The target was a DUF1857 family protein from Acinetobacter.

Target sequence: MTKFELEIRYPQHLNASDAEQLGIMTAEDVLSQFDAVPWRRLQMQQLRMEGSSTSLTITGQQPRQSMRLTMNAYTDSDQLEFRMESDIEIVTSKKDMFGLLNRKIKDYVAFKKLNQDQAREYLKNFVDGQVELLTQKYQQNK

Starting binder sequence: ELTAGERLAEARLEQIEDEAFRQEIASFVREAARGGSISEAISNFAEKTPSDRVSAYFDSEGEFRERLRDLVNAARQ

The predicted pose of the binder on its target:
């Protein structure tokens, strides 16, 4: 059974090292933890104290890849907004040769302006091992 | 072995296609990691960084400053 390490950073965690380690758990438990986070309350807490962004970092064991979902507290929308970052590296194809001079820079799967349903969907893709699907989504929207 | 935070921070830095900007950030992180007030160092660096450079790679000034803090803290460890 595939396991994941889970870490949560709350607004009072001024340094990344202050983040709380939630331990190792299954894919189902990771999704349950995302659902249990009181995102709206933490948004208000961040704004009130001018604190750090609330984020959830999920690390797989094999491959040892990570994604992080971060809530953007300063959105002007009534819906919660998330961004996703990862160390999922983008594999270069032959058609990318025209950009070779500019490709000294590695690229990684990342998404902006996700609503909560999208954030959960992408989290599910990651913990279900559908990393190629995330890569395709990123490249289609790039 | 690199932590998840370190891997994510490196991945984010590597996505900055502006090589000069990436090098300025890396130099800032190295200097700030040697000591002194992290908050003061970040404020000075961020205030000197043109907003259009920031908006090309970060969602906001807030994200930029938060990322700088995380990079400096990682480098101090």
């Amino acid at each position: 059974m595939t396991k994941f390490e889970l870490e949560i950073r709350y607004p009072q965690h001024l340094n990344a090292s202050d983040a709380e380690q939630l331990g190792i758990m299954t894919a189902e438990d990771v999704l349950s933890q995302f659902d249990a986070v009181p995102w709206r309350r933490l948004q208000m807490q961040q704004l009130r104290m001018e604190g750090s962004s609330t984020s959830l970092t999920i690390t797989g064991q094999q491959p040892r890849q990570s994604m992080r979902l971060t809530m953007n507290a300063y959105t002007d929308s009534d819906q919660l907004e998330f961004r996703m970052e990862s160390d999922i590296e983008i594999v270069t194809s032959k058609k990318d040769m025209f950009g070779l001079l500019n490709r000294k820079i590695k690229d990684y799967v990342a998404f902006k302006k996700l609503n909560q349903d999208q954030a959960r969907e992408y989290l599910k893709n990651f913990v279900d091992g559908q990393v190629e699907l995330l890569t395709q989504k990123y490249q289609q929207n790039k | 072995e690199l932590t998840a935070g370190e891997r994510l921070a490196e991945a984010r830095l590597e996505q900055i296609e502006d090589e000069a900007f990436r090098q300025e950030i890396a130099s800032f992180v190295r200097e700030a990691a040697r000591g002194g007030s992290i908050s003061e160092a970040i404020s000075n660096f961020a205030e000197k960084t043109p907003s259009d450079r920031v908006s090309a790679y970060f969602d906001s000034e807030g994200e930029f400053r938060e990322r700088l803090r995380d990079l400096v803290n990682a480098a101090r460890q």

All structures and changes in binding described here came from computational modelling of the interface, and none was measured.

In round 1, R12->S raised the binder's predicted affinity. R12, in the binder's first helix, had only grazed target E85, and the serine made no stable contact. Elsewhere, binder Q15 gained a hydrogen bond to target Y138, and binder R67 no longer lay near the like-charged target R68. The benefit may therefore have been indirect. The swap was carried forward.

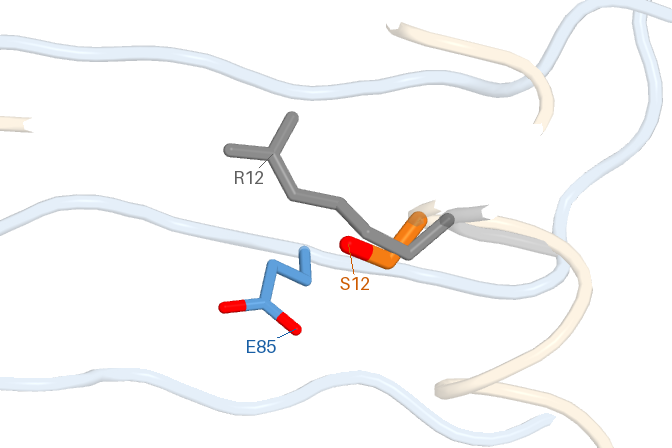
R12->S beside target E85, with the old side chain in gray, the new one in orange and the target residue in blue. These views use one predicted model apiece and draw its polar contacts as dashes; the text counts only contacts that most of the models share.

Where L8->Q was made, in round 2, modelled affinity fell steeply. The leucine, also in helix 1, had rested against target S66, R68 and S86. The variant could not be placed on the target with confidence, so its contacts were unknown. A polar amide was probably a poor substitute for a hydrophobic anchor, and L8 was retained.

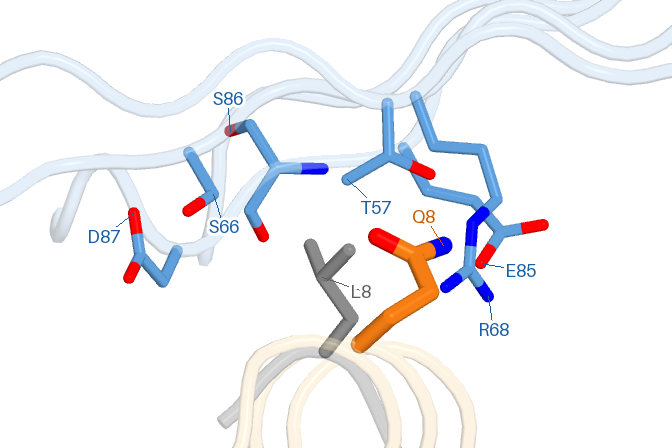
L8->Q, with the variant overlaid on the earlier pose, among target T57, S66, R68, E85, S86 and D87.

In the round 3 model, A11->I appeared to leave the binder better at binding the target. The alanine had touched target Y108, whereas the isoleucine reached D87 as well. Binder L8 also came against target D87 while leaving S66, and the backbone of binder G5 gained a hydrogen bond to target R68. The larger, branched side chain probably filled space that alanine had left open. This became the best design so far.

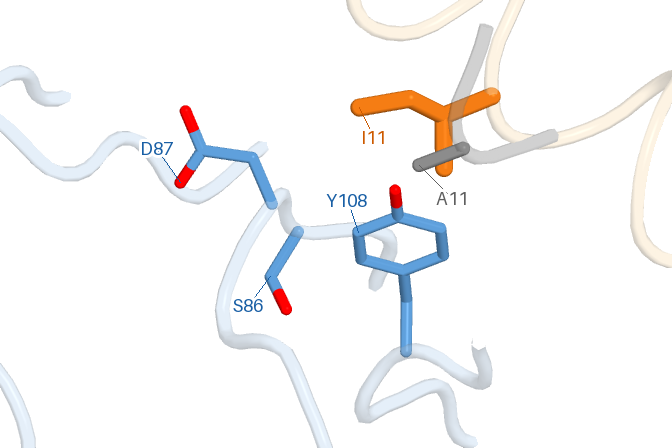
A11->I with target S86, D87 and Y108.

Predicted affinity for the Q15->W variant went down in round 4. Binder Q15, further along helix 1, had hydrogen-bonded to target D107 and the backbone of Y108 while lying against Y108. Tryptophan contacted Y108 and E85 but made neither bond. A hydrogen bond from binder S12 to target E85, present in the best design so far, also disappeared. The aromatic surface apparently did not repay these polar losses, and the swap was dropped.

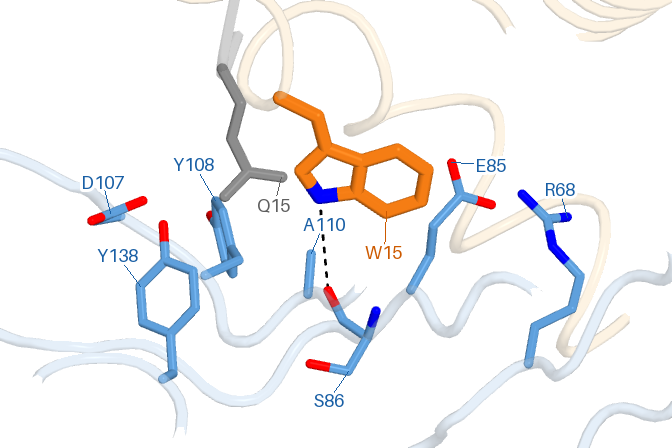
Q15->W among target residues including E85, D107, Y108 and Y138.

With N73->L in round 5, computed affinity slipped. The asparagine, in binder helix 5, had hydrogen-bonded to N15 in a target loop. Leucine still touched N15, but its side chain could not form that bond, and binder R69 lost contact with target L14. This loop seemed to suit a polar partner, and N73 stayed.

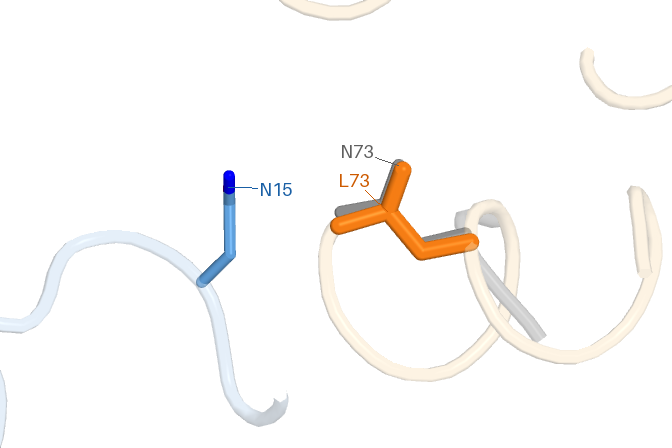
N73->L beside target N15.

In round 6, A4->P/N73->L appeared to make the modelled binder worse at binding the target. Proline, near the start of helix 1, only brushed target T57, T59 and S66, as alanine had. L73 again gave up the hydrogen bond to target N15. Since N73->L had been unfavorable alone, it could account for the decline, and the proline offered no evident rescue. Neither swap was kept.

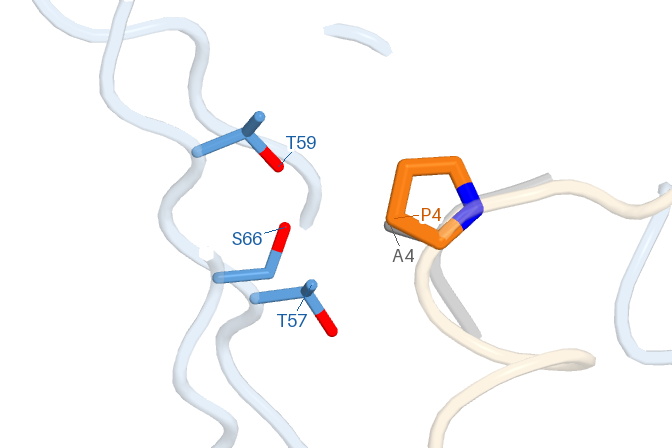
A4->P near target T57, T59 and S66.

Predicted affinity for Q15->E dropped in round 7. Glutamate preserved the contact with target Y108 and the hydrogen bond to its backbone, but placed a negative charge beside target D107, to which glutamine had hydrogen-bonded. Binder S12 again lost its bond to target E85. Both replacements of Q15 thus suggested that a neutral amide best suited this site in this pose, and the glutamine remained.

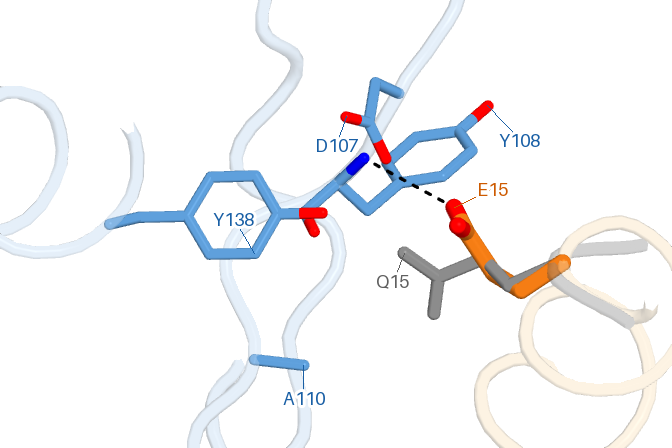
Q15->E with target D107, Y108, A110 and Y138.

Where A4->S/D70->N was introduced, in round 8, expected affinity fell sharply. The serine added hydrogen bonds to target T59 and S66. In helix 5, however, D70 had formed a salt bridge with target R9 and a hydrogen bond to the backbone of target A16, and asparagine kept only a hydrogen bond to R9. Salt bridges from binder E66 to target R9 and binder D59 to target R83 also vanished. Weaker charge pairing was a plausible cause, although the swaps were not tested separately. Both were discarded.

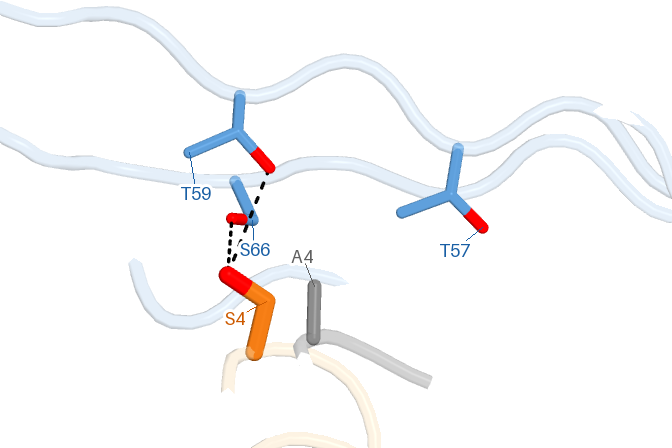
A4->S with target T59, S66 and T57.

In the round 9 model, A4->V/G5->E left the binder poorer at binding the target. Valine settled against target T57. Glutamate formed a salt bridge with target R68, hydrogen-bonded to T57 and touched A16, but it sat near the target's negatively charged E7, and the backbone hydrogen bond from G5 to R68 was gone. These costs may have outweighed the new contacts, though neither swap could be singled out. The pair was dropped.

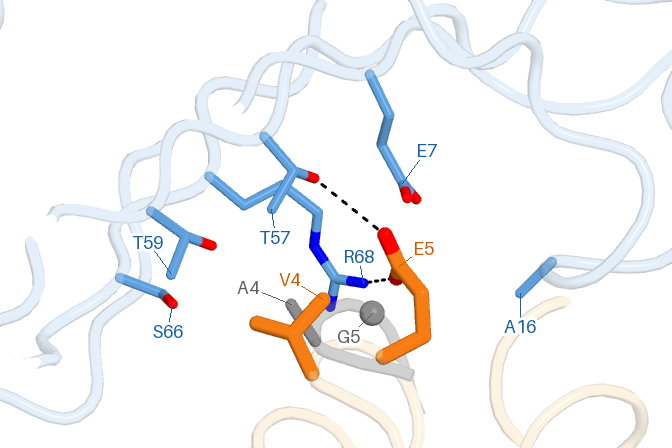
G5->E and A4->V among target E7, A16, T57, T59, S66 and R68.

Predicted affinity for the S12->N variant declined in round 10. Like serine, asparagine hydrogen-bonded to target E85, and it also pressed against that residue, so the contacts did not explain the result. Because serine had also outperformed arginine, a small side chain may simply have fitted best. S12 was retained.

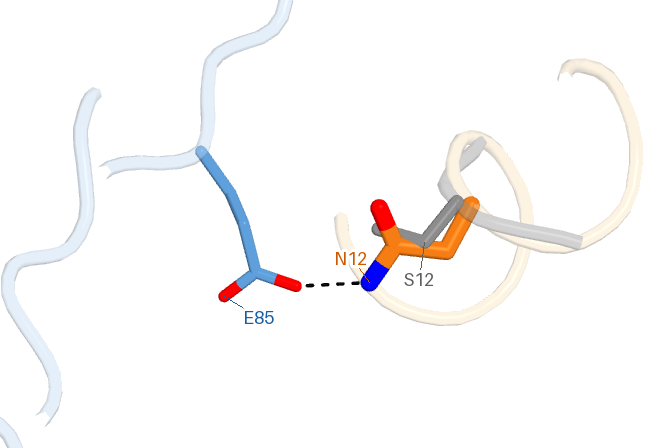
S12->N beside target E85.

With G5->A/E66->Q in round 11, computed affinity climbed. Alanine, which generally favors helices more than glycine does, kept the backbone hydrogen bond to target R68. In helix 5, E66 had formed a salt bridge with target R9 and contacted S52 and S53. Q66 instead hydrogen-bonded to target Q46 and the backbone of G51, and lay against Y74.

The binder also shifted on the target. Its R69 gained a salt bridge with target E50 and its R67 came against target R83, while its Q15 let go of target D107 and Y108. The new seating of helix 5 may have been responsible for the gain, but neither swap was isolated. Both entered the best design so far.

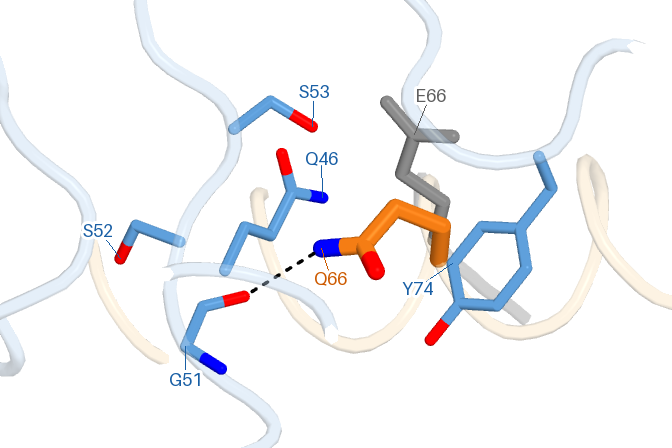
E66->Q, with the old binder overlaid on the new pose, near target Q46, G51, S52, S53 and Y74.

In round 12, A20->G appeared to leave the modelled binder about as good at binding the target. This position in helix 2 made no lasting target contact with either residue, consistent with the lack of effect. The swap was not adopted.

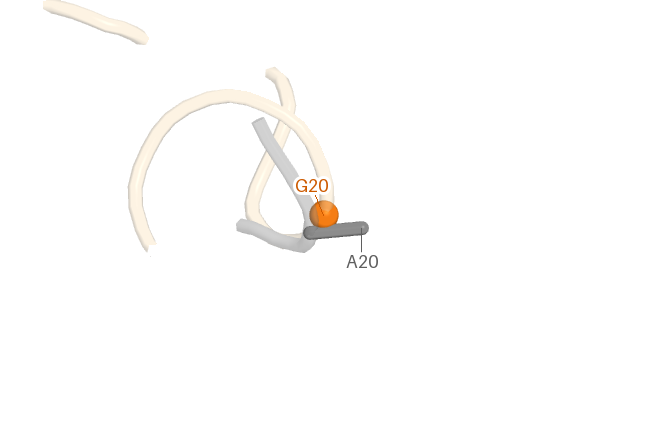
A20->G, with no target residue near enough to be drawn.

Predicted affinity for the R69->G variant went down markedly in round 13. The arginine, in helix 5, had engaged target E50 through a salt bridge, a hydrogen bond to its backbone and close packing. Glycine merely skimmed target A16. The pose moved, and although new salt bridges formed with target R83, binder D59 lost target K112, Q66 lost target Q46 and L8 lost target R68. R69 probably held the binder in position, and glycine may also have loosened the helix. The arginine was kept.

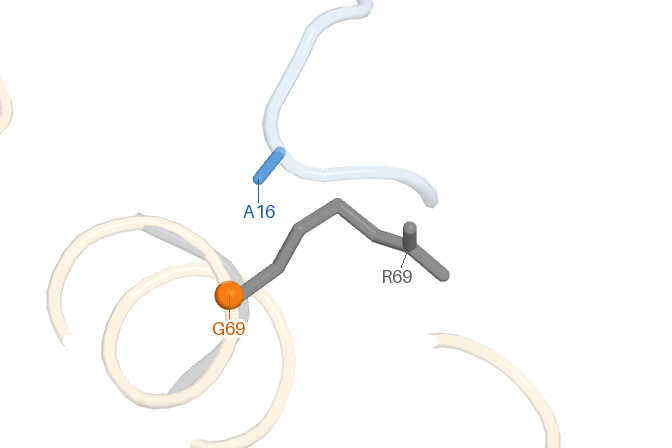
R69->G, with the old binder overlaid on the new pose, near target A16.

Where E14->R/R76->Y was made, in round 14, modelled affinity suffered a large drop. In helix 1, R14 gained a hydrogen bond to target Y108, which E14 had scarcely reached. In the binder's C-terminal loop, R76 had lain against target N15 and formed a backbone-to-backbone hydrogen bond with A16, whereas tyrosine made no stable contact. Binder R69 also lost its salt bridge with target E50. Release of the tail was a possible cause, though this pair alone could not establish it. Neither swap was retained.

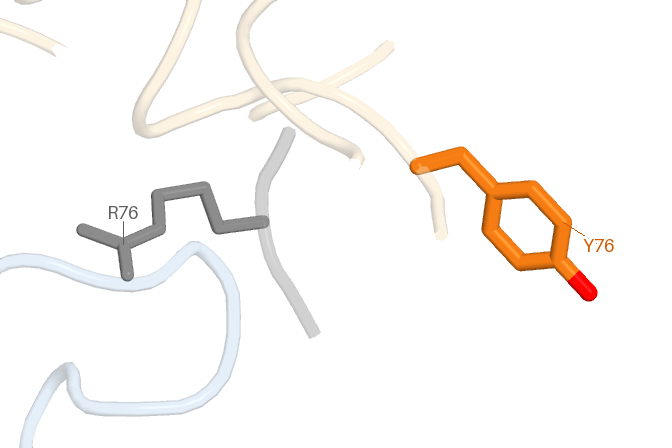
R76->Y, with the old binder overlaid on the new pose and no target residue near enough to be drawn.

In the round 15 model, R76->L appeared to leave the binder much worse at binding the target. Like tyrosine, leucine failed to hold target N15 and A16. The pose shifted, restoring the hydrogen bond from binder Q15 to target D107 but separating binder Q66 from target Q46 and G51, and binder D59 from target K112. This single swap supported a role for R76, whose long, polar side chain may have positioned the tail for backbone pairing. The best design so far was unchanged.

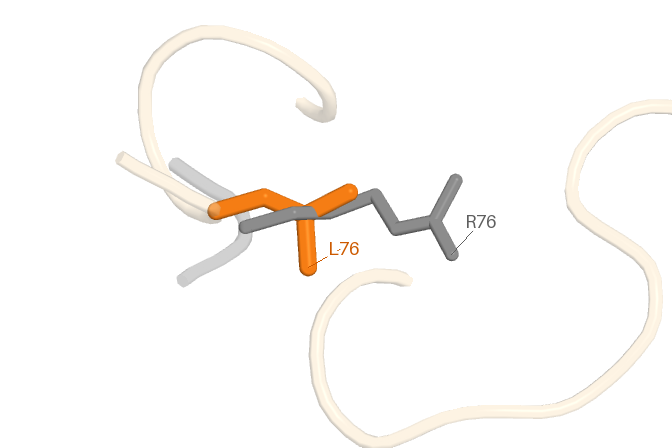
R76->L, with the old binder overlaid on the new pose and no target residue within drawing range.

Predicted affinity for R30->A/Q77->N stayed about the same in round 16. Position 30, in helix 2, had no persistent target contact before or after, and the terminal residue only grazed target N15 as either amide. Neither position seemed to contribute much, and the pair was not carried forward.

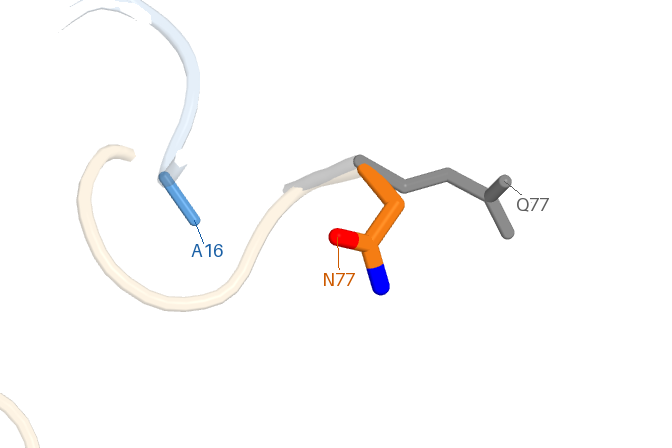
Q77->N near target A16.

With G62->E/N73->L in round 17, computed affinity was roughly preserved. In helix 5, E62 came against target Y74, where glycine had made no stable contact. In the current pose, N73 had touched target L14, hydrogen-bonded to S52 and paired backbones with A16. Leucine kept the L14 and A16 interactions but exchanged the S52 bond for simple packing. A gain and a loss may have cancelled, and the swaps were not adopted.

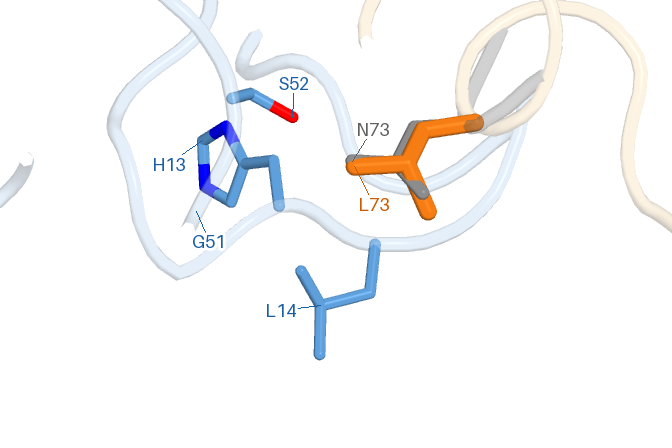
N73->L among target H13, L14, G51 and S52.

In round 18, N73->L alone appeared to make the modelled binder worse at binding the target. The hydrogen bond to target S52 was again lost, and binder R76 parted from target N15, although binder L8 regained target S66. Leucine had now been unfavorable in both poses, each time displacing a hydrogen bond. The comparison with round 17 suggested that G62->E had offset this cost. N73 was retained.

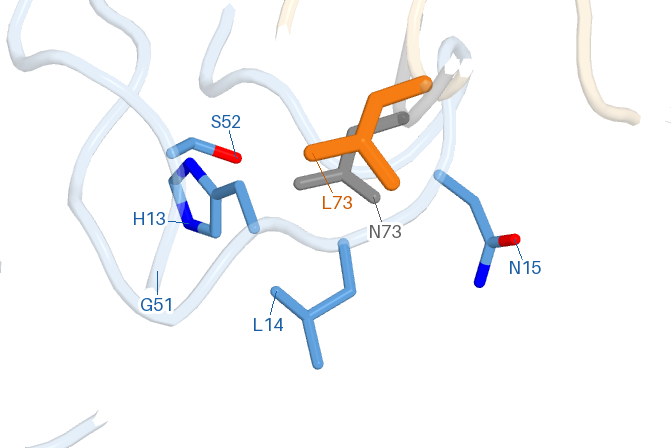
N73->L with target H13, L14, N15, G51 and S52.

The best design overall was that of round 11, carrying G5->A/A11->I/R12->S/E66->Q. It was predicted to bind far better than the starting design, with a confidently modelled interface.

Final binder sequence: ELTAAERLAEISLEQIEDEAFRQEIASFVREAARGGSISEAISNFAEKTPSDRVSAYFDSEGEFRQRLRDLVNAARQ

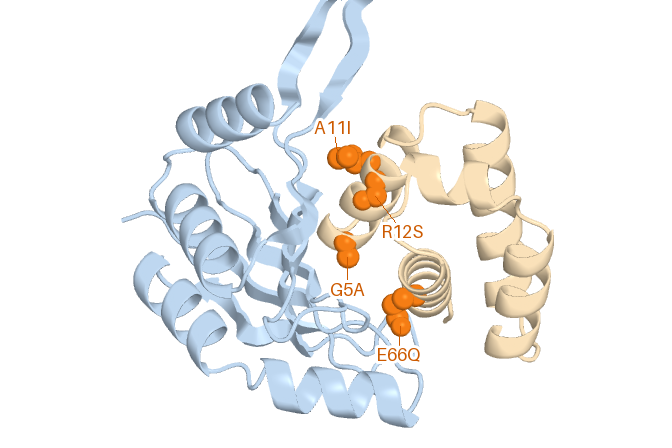
The final complex, with the target in pale blue, the binder in pale orange and the side chains that differ from the start as orange spheres.

The predictions favored a binder that held this target mainly through helices 1 and 5 and the C-terminal loop. In helix 1, they favored hydrophobic side chains at positions 8 and 11, with leucine against target M67, R68, S86 and D87, and isoleucine against D87 and Y108. A small serine was preferred at 12, beside target E85, and alanine at 5 preserved the backbone bond to target R68.

On the other side, the favored residues were polar or charged: arginine at 69 for target E50, asparagine at 73 for target S52, and arginine at 76 along target N15 and A16. Glutamine at 66, facing target Q46, G51 and Y74, and aspartate at 70, facing target S53, belonged to the preferred design but were assessed only in paired swaps. Binder R7, D59 and R67 formed salt bridges with target D87, K112 and E85, respectively, and were never varied.

The predictions argued against glutamine at 8, larger residues at 12, glycine at 69, leucine at 73 and hydrophobic replacements at 76. In the earlier pose, they also disfavored tryptophan or a negative charge at 15, near target D107. Swaps at 20, 30 and 77 made little predicted difference, and added contacts often failed to help when existing hydrogen bonds or salt bridges were lost with them.